# Nanobody design against a phage major tropism determinant protein

The target was a major tropism determinant N-terminal domain-containing protein from Caudoviricetes, the tailed bacteriophages. The sequence may represent a single domain.

Target sequence: MAYFAKVENGIVTEVIRAEQDFIDAGYVGDPSLWVQTSYNTRGNVHYAPQPENPPFTPDGGIALRGNFAGVGHTYDKENDVFYQPRPNDLNNVPCESWELSKETWLWTCPIPAPKSEGNWGWDEQKQEWVNVNV

The site combined tryptophan-rich strands with neighboring loops.

Starting nanobody: EVQLVESGGGLVQPGGSLRLSCAASGFTSIGYEDYWVRQAPGKGLEWVSEINLITGTIKYPDSVKGRFTISRDNAKNTLYLQMNSLRPEDTAVYYCAKQVLIGSAFIKVYRGQGTLVTVSS

Predicted complex (target, then binder):
Amino acid sequence: MAYFAKVENGIVTEVIRAEQDFIDAGYVGDPSLWVQTSYNTRGNVHYAPQPENPPFTPDGGIALRGNFAGVGHTYDKENDVFYQPRPNDLNNVPCESWELSKETWLWTCPIPAPKSEGNWGWDEQKQEWVNVNV
Amino acid sequence: EVQLVESGGGLVQPGGSLRLSCAASGFTSIGYEDYWVRQAPGKGLEWVSEINLITGTIKYPDSVKGRFTISRDNAKNTLYLQMNSLRPEDTAVYYCAKQVLIGSAFIKVYRGQGTLVTVSS
């Protein structure tokens, strides 16, 4: 049993758990649309099953295709990776200044998050982290 | 309940060493970065070390580089700060802190109650 993402026009439309031969036999349509993805994989690191206490513990496993795929994620065929859509800021504006890291395949803010206690949301227009109410 | 509990502070002579511990419990969000900050009497918060939990990257400001070492014990969910060659200007309340992701483009920063380090003759 493994996880497979259905990819249509570079976008994941479905994620299922199946045997490879079930996919290959065409029971879920064209086998060529299905790309294997790895559970417990994020930021180009494979983690042990979710521990009782954070943080997640890297286990040295294979971080297949960078991140576990979800519906709406991108499959980048050239780099053979999955990544999330560009996030939206605290005003629901796309974070266009954020860059996709080629090391982790996660969206990276150009300005480090604040170190002061509190809840912080990114404001794309202001280019800053803003302390927000809970 | 989320908790960060620092320990290991105390009085030490210049040139001495201390090891601070920070036990974390109750967190359910993905950790992004752990770090130590300090506050000297009458001063603002000063960052003194950090470790990125995704990449493993560790950083220090020049004021402590070469003297302080941050580390983690993942099995105990505990963060450490080894402080060597301590100076009177290192006197401060030391806080551990944790950045966690709480949504798209949102983070929450937790800080412990702090442990006092006094470096004096």
């Amino acid at each position: 049993m493994a996880y497979f993402a259905k990819v249509e026009n570079g976008i994941v439309t479905e994620v299922i758990r199946a045997e490879q031969d079930f996919i290959d036999a065409g029971y879920v349509g064209d086998p060529s649309l299905w790309v294997q993805t790895s559970y417990n994989t994020r930021g180009n690191v494979h983690y042990a099953p979710q521990p009782e206490n954070p943080p997640f513990t890297p286990d040295g496993g294979i971080a297949l295709r960078g991140n576990f795929a979800g519906v709406g994620h991108t499959y980048d065929k050239e780099n053979d990776v999955f990544y999330q859509p560009r996030p939206n800021d605290l005003n629901n504006v796309p974070c266009e200044s954020w860059e996709l890291s080629k090391e982790t395949w996660l969206w990276t803010c150009p300005i480090p998050a604040p170190k002061s206690e509190g809840n912080w949301g990114w404001d794309e227009q202001k280019q800053e982290w803003v302390n927000v109410n809970v | 309940e989320v908790q960060l509990v620092e320990s290991g502070g105390g009085l030490v002579q210049p040139g001495g060493s201390l090891r601070l511990s920070c036990a974390a419990s109750g967190f359910t969000s993905i950790g992004y970065e752990d770090y130590w900050v300090r506050q000297a009497p009458g001063k603002g918060l000063e960052w003194v070390s950090e470790i990125n939990l995704i990449t493993g990257t560790i950083k220090y400001p020049d004021s402590v580089k070469g003297r302080f070492t941050i580390s983690r014990d993942n099995a105990k969910n505990t963060l450490y700060l080894q402080m060597n060659s301590l100076r009177p200007e290192d006197t401060a309340v030391y806080y551990c802190a944790k950045q966690v992701l709480i949504g798209s483009a949102f983070i929450k920063v937790y800080r412990g109650q702090g442990t006092l380090v006094t470096v004096s003759s």

Both chains are numbered sequentially, without an antibody numbering scheme. Initially, the binder's CDR3 paired backbone to backbone with target Gly118, Trp120 and Trp122, while binder Glu33, Tyr35, Trp47 and Glu50 surrounded target Lys115.

All structures and outcomes were computed, with a prediction rather than an experiment deciding each comparison. Each design was made from the best so far, called the parent, and every substitution was in the binder.

## 1. Tyr35→Arg

Tyr35 in CDR1 lay against target Lys115 and hydrogen-bonded to its backbone. With arginine, predicted binding was reduced. Arg35 bonded to the backbone of target Ala113 instead, and binder Glu33 and Glu50 lost their salt bridges to the lysine. A positive side chain probably suited that lysine less than an aromatic ring did.

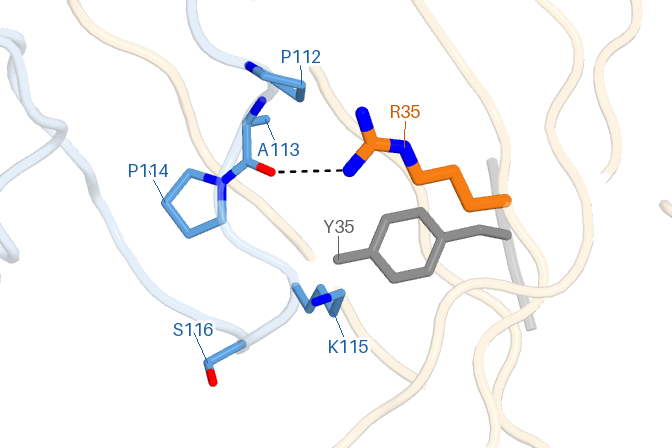
Tyr35→Arg, with the old side chain gray, the new one orange and target Pro112 through Ser116 blue. Dashes in these pictures mark polar contacts in a single prediction; the text follows the consensus of the predictions, so the two can differ.

## 2. Ile30→Lys and Lys108→Arg

Ile30 in CDR1 contacted target Arg42 and Phe56, and Lys108 in CDR3 rested on target Asn119. Predicted binding was essentially unchanged, so the parent stayed. Lys30 kept only the phenylalanine contact, while Arg108 added a hydrogen bond to the asparagine. The effects may have cancelled, or both may have been small.

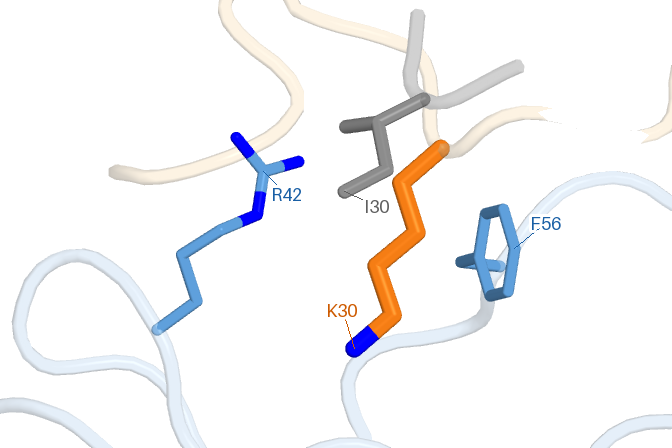
Ile30→Lys beside target Arg42 and Phe56.

## 3. Ile54→Trp and Gln99→Leu

Ile54 in CDR2 grazed target residues including Arg42 and Tyr47, while Gln99 in CDR3 hydrogen-bonded to the backbone of target Ala113 and Pro114. The design came out about level in the prediction and was not kept. Trp54 settled against target Arg42 and Phe56, with a backbone hydrogen bond to target Tyr47. That gain possibly offset the bonds that leucine's side chain could not make.

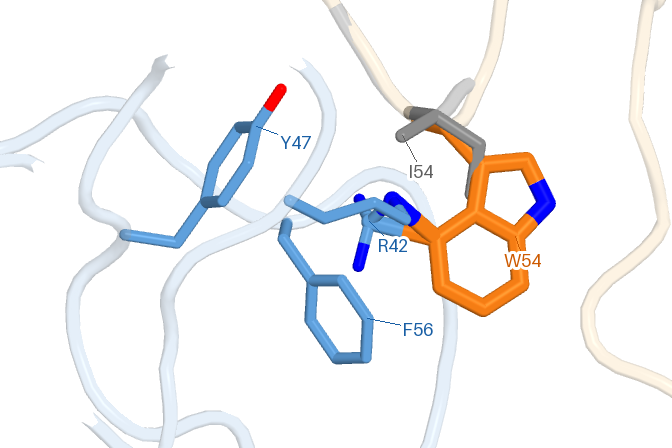
Ile54→Trp near target Arg42, Tyr47 and Phe56, with the old binder laid onto the new pose.

## 4. Ile30→Pro

Ile30 sat against target Arg42 and Phe56. Proline was computed to be favorable, and this design became the parent. Pro30 kept those contacts, and hydrogen bonds appeared from binder Tyr32 to target Thr108 and the Cys109 backbone, and from the binder's Ile54 backbone to target Thr104. Binder Glu33 lost its salt bridge. Proline restricts the backbone and may have held CDR1 in a better-fitting shape.

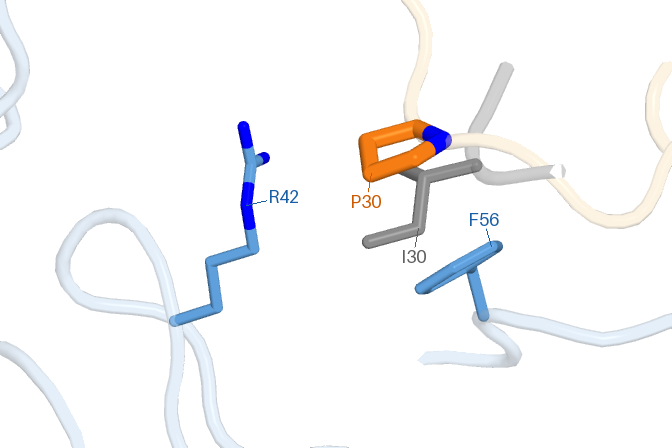
Ile30→Pro beside target Arg42 and Phe56.

## 5. Ser29→Asn and Val109→Thr

Ser29 in CDR1 only brushed target Phe56. Val109 in CDR3 contacted target Ser116 and Glu117 and paired with the backbone of target Gly118. Predicted binding was improved, and both substitutions were carried forward.

Thr109 kept valine's contacts, added a hydrogen bond to the backbone of target Pro114 and reached target Lys115, while Asn29 remained peripheral. A hydroxyl on a valine-sized side chain is a plausible explanation, although neither substitution was tried alone.

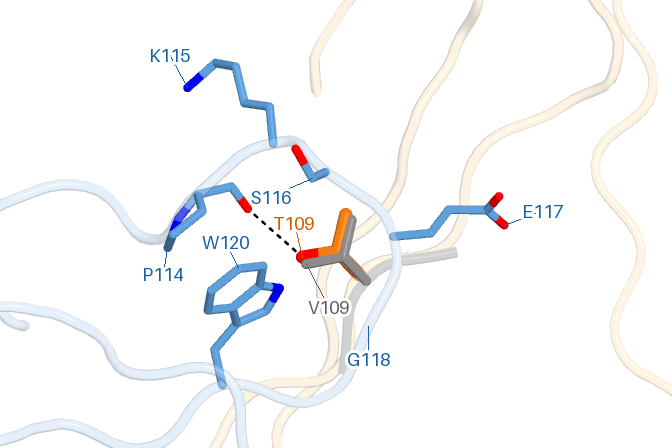
Val109→Thr with target Pro114 through Gly118 and Trp120.

## 6. Asn29→Trp and Tyr35→Gln

Asn29 scarcely reached target Phe56, whereas Tyr35 lay along target Lys115 and bonded to its backbone. This design was expected to be a much weaker binder. Trp29 gained nothing, and Gln35 still touched the lysine but lost the hydrogen bond. Removing the tyrosine ring may have been costly, though the tryptophan could also have contributed.

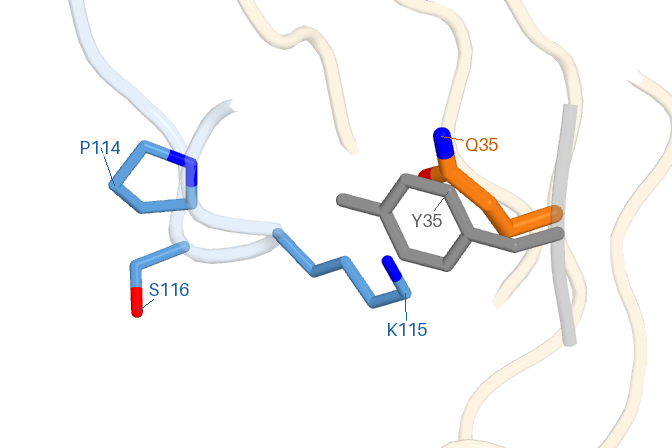
Tyr35→Gln near target Pro114, Lys115 and Ser116.

## 7. Glu33→Ile and Leu101→Phe

Glu33 in CDR1 no longer had a persistent target contact, and Leu101 in CDR3 only skimmed target Arg42. The pair came out behind in the prediction. Neither new side chain gained a contact, but others disappeared, including the hydrogen bond from binder Tyr32 to target Thr108. The effect was probably indirect, through loop shape.

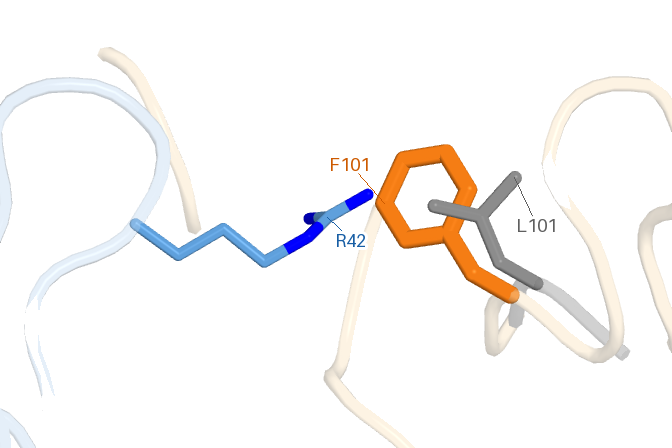
Leu101→Phe near target Arg42.

## 8. Ile102→Leu

Ile102 in CDR3 rested against target Asn119. Predicted binding was weaker with leucine, which only just reached the asparagine. Because these side chains are isomers, the difference likely lay in shape: isoleucine branches closer to the backbone and may have fitted more snugly.

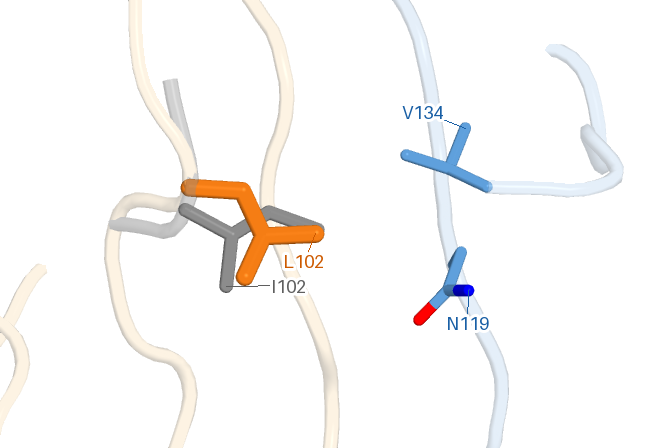
Ile102→Leu with target Asn119 and Val134.

## 9. Tyr32→Asp and Glu33→Ile

Tyr32 in CDR1 hydrogen-bonded to target Thr108 and Cys109, while Glu33 had no regular target partner. The combination was computed to be strongly unfavorable. Asp32 formed a salt bridge with target Arg42, but the tyrosine's bonds vanished, as did those from the binder's Ile54 backbone to target Ser101 and Thr104. The new charge pair apparently could not replace that network.

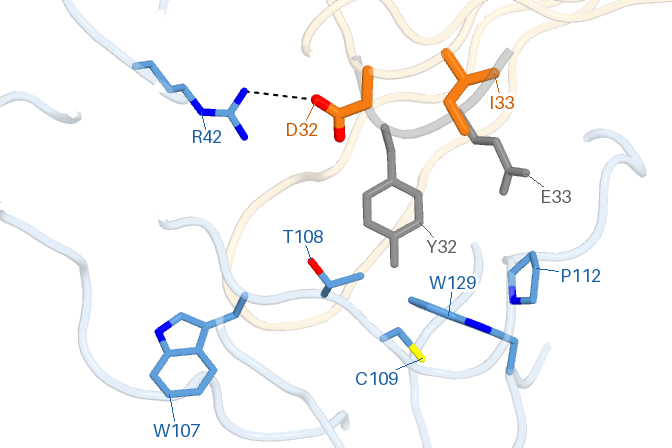
Tyr32→Asp and Glu33→Ile with target residues including Arg42, Thr108 and Cys109.

## 10. Tyr35→Arg

In the current parent, Tyr35 still contacted the side chain and backbone of target Lys115. Arginine came out behind in the prediction, as in design 1. It bonded to the backbone of target Ala113 and this time touched the lysine, but binder Thr109 no longer did. The repeat suggested that arginine itself fitted poorly here.

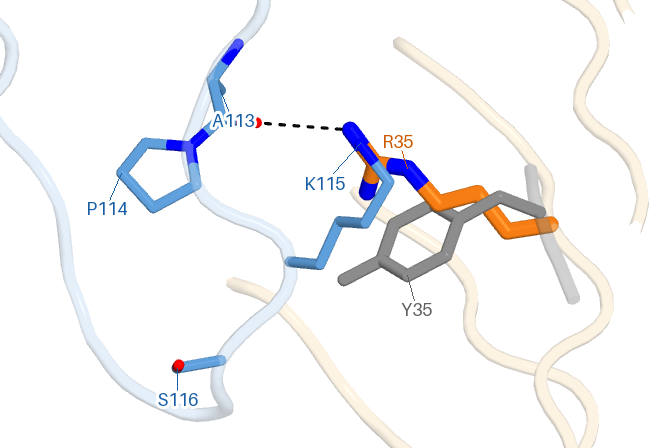
Tyr35→Arg beside target Ala113 through Ser116.

## 11. Asp34→Met and Ile102→Pro

Asp34 in CDR1 made no lasting target contact, and Ile102 leaned on target Asn119. Predicted binding was greatly reduced. Neither replacement engaged the target, binder Tyr32 lost its hydrogen bonds, and binder Pro30 left target Arg42. Proline may have distorted CDR3, or methionine may have disturbed CDR1.

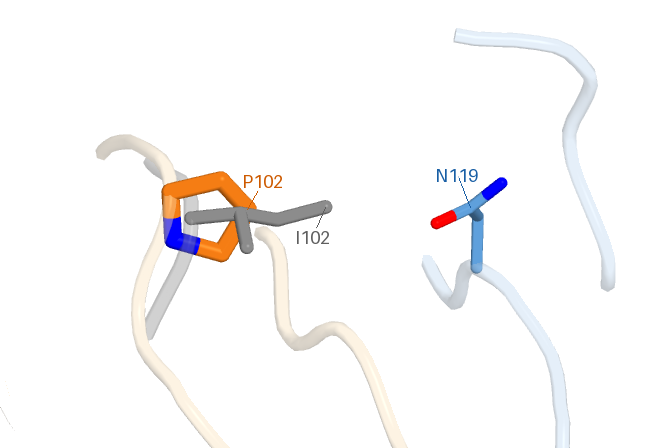
Ile102→Pro near target Asn119.

## 12. Tyr35→Asp and Ala105→Ile

Tyr35 flanked target Lys115, while Ala105 in CDR3 touched target Trp98 and paired with the backbone of target Trp122. The design was expected to be a weaker binder. Locally it looked attractive: Asp35 formed a salt bridge to the lysine, and Ile105 added target Pro87, Asp89 and Leu90. However, binder Tyr32 lost its hydrogen bonds, which, along with removal of the Tyr35 ring, may have outweighed those gains.

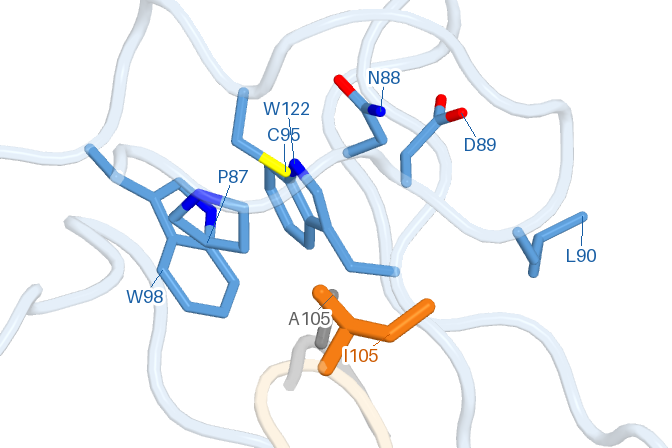
Ala105→Ile among target residues including Pro87, Asp89, Leu90 and Trp98.

## 13. Ile107→Tyr and Thr109→Val

Ile107 in CDR3 nestled against target Ala113 and Trp129, and Thr109 hydrogen-bonded to the backbone of target Pro114. Predicted binding was far weaker. Tyr107 kept the same partners, but Val109 lost that bond, and binder Tyr32 lost its own. Extra bulk and the missing hydroxyl could both have mattered.

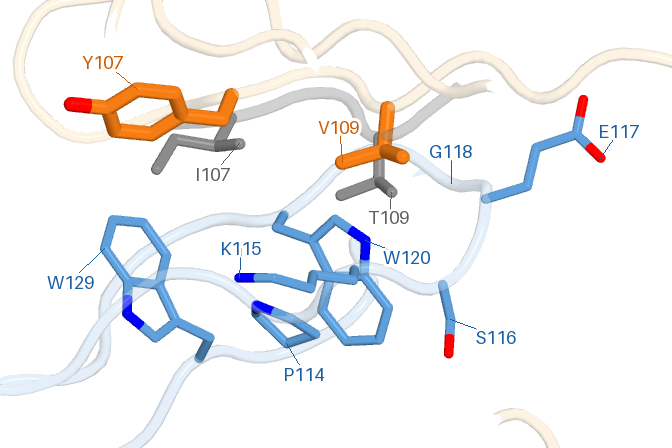
Thr109→Val and Ile107→Tyr with target Pro114 through Gly118, Trp120 and Trp129.

## 14. Glu33→Ala and Ser104→Gly

Glu33 lacked a stable target contact, and Ser104 in CDR3 lay against target Pro87. This design came out ahead in the prediction and became the parent. Ala33 made no steady contact and Gly104 only faint ones, while binder Tyr35 lost its hydrogen bond and binder Glu50 its salt bridge to target Lys115. The contacts did not explain the gain. Glycine may have eased the CDR3 turn, or alanine may have removed an unneeded charge.

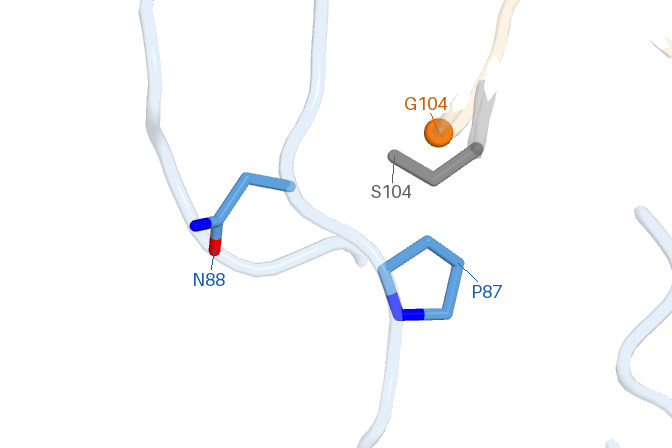
Ser104→Gly beside target Pro87 and Asn88.

## 15. Ile54→Phe and Thr109→Lys

Ile54 now rested on target Leu106 and Thr108, and Thr109 fitted along target Pro114 through Gly118. The substitutions were computed to be highly unfavorable. The binder could not be placed reliably, so no new contacts could be read. Lysine may have been too long and too positive beside target Lys115, but phenylalanine's share remained unknown.

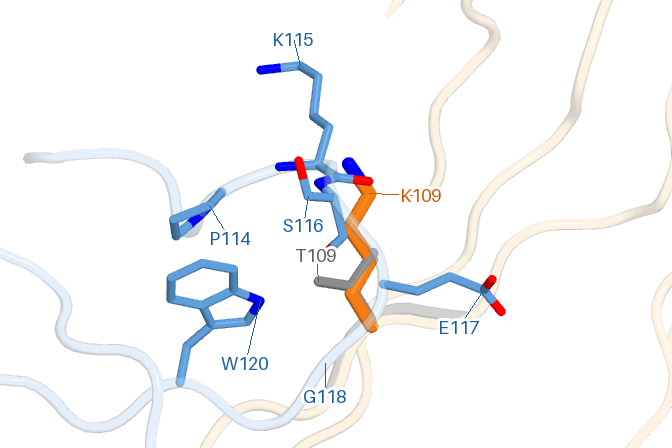
Thr109→Lys near target Pro114 through Gly118 and Trp120, with the variant laid onto the parent's pose.

## 16. Phe27→Met and Asn52→Tyr

Phe27 in CDR1 lightly touched target Pro55, as Asn52 in CDR2 did target Thr108. The design came out far behind in the prediction. Met27 stayed marginal, while Tyr52 contacted target Thr108 and bonded to the backbone of target Cys109. Binder Tyr32 lost its hold on that threonine, suggesting that the tyrosines competed for one spot.

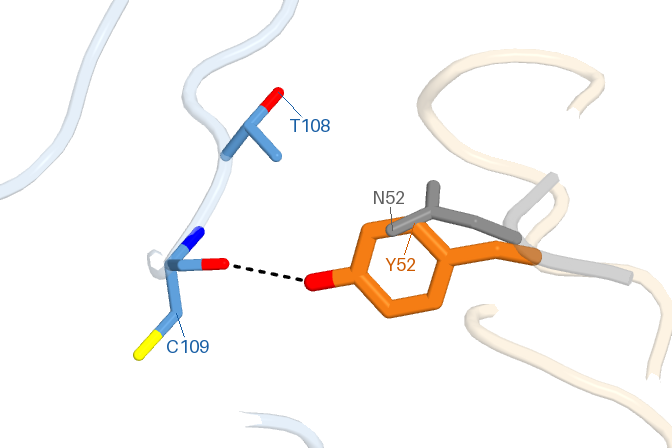
Asn52→Tyr beside target Thr108 and Cys109.

## 17. Ile107→Trp and Lys108→His

Ile107 contacted target Ala113 and Trp129, and Lys108 lay on target Asn119. Predicted binding was sharply reduced. Trp107 retained isoleucine's partners and His108 added a hydrogen bond to the asparagine, yet binder Tyr32 detached from target Thr108 and Cys109. As in design 13, a large ring at position 107 may have shifted the binder, although neither design isolated it.

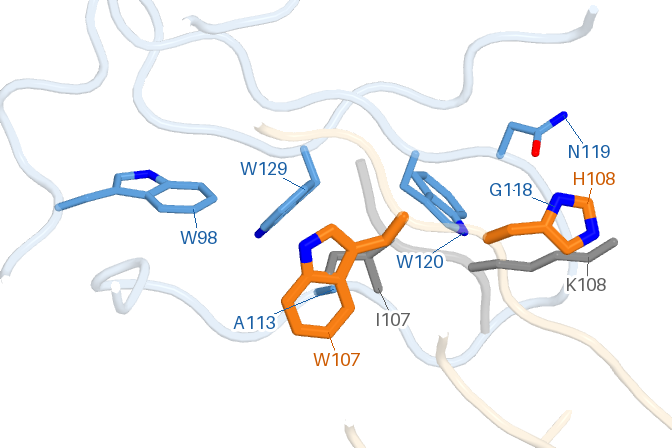
Ile107→Trp and Lys108→His with target residues including Ala113, Asn119 and Trp129.

## Final design

Design 14 was the overall best, carrying Ser29→Asn, Ile30→Pro, Glu33→Ala, Ser104→Gly and Val109→Thr. Its interface was confidently modelled, and its predicted binding was far stronger than the starting nanobody's.

Final sequence: EVQLVESGGGLVQPGGSLRLSCAASGFTNPGYADYWVRQAPGKGLEWVSEINLITGTIKYPDSVKGRFTISRDNAKNTLYLQMNSLRPEDTAVYYCAKQVLIGGAFIKTYRGQGTLVTVSS

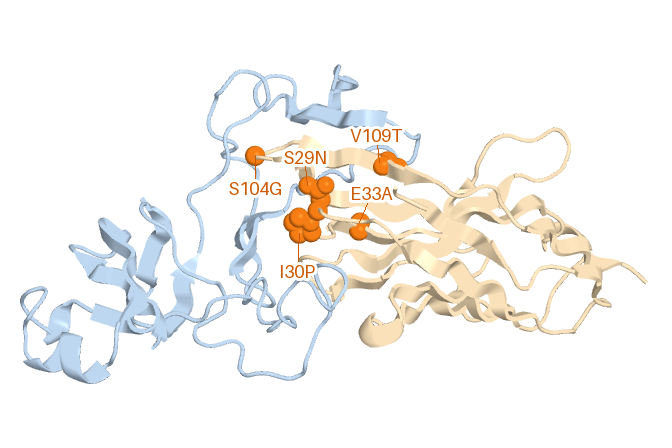
The final complex, with the target pale blue, the binder pale orange and side chains that differ from the start as orange spheres.

## What the target wants from a binder

The predictions favored a CDR3 whose backbone at positions 105, 107 and 109 paired with target Trp122, Trp120 and Gly118. The best arrangement had a small Ala105, an aromatic Phe106 against target Leu90, an aliphatic Ile107 against target Trp129, and a compact, hydrogen-bonding Thr109. Nearby, binder Ile102 was preferred over leucine beside target Asn119.

Elsewhere on the binder, they favored a rigid Pro30 against target Arg42 and Phe56, Tyr32 bonded to target Thr108 and Cys109, a hydrophobic Ile54 on target Leu106, and an aromatic Tyr35 along target Lys115. Salt bridges to that lysine appeared dispensable.

The predictions argued against replacing binder Tyr35. On the less certain evidence of paired substitutions, they also disfavored large rings at binder positions 52 and 107, proline at 102 and lysine at 109. Added local contacts never improved predicted binding when binder Tyr32 lost its hold on the target.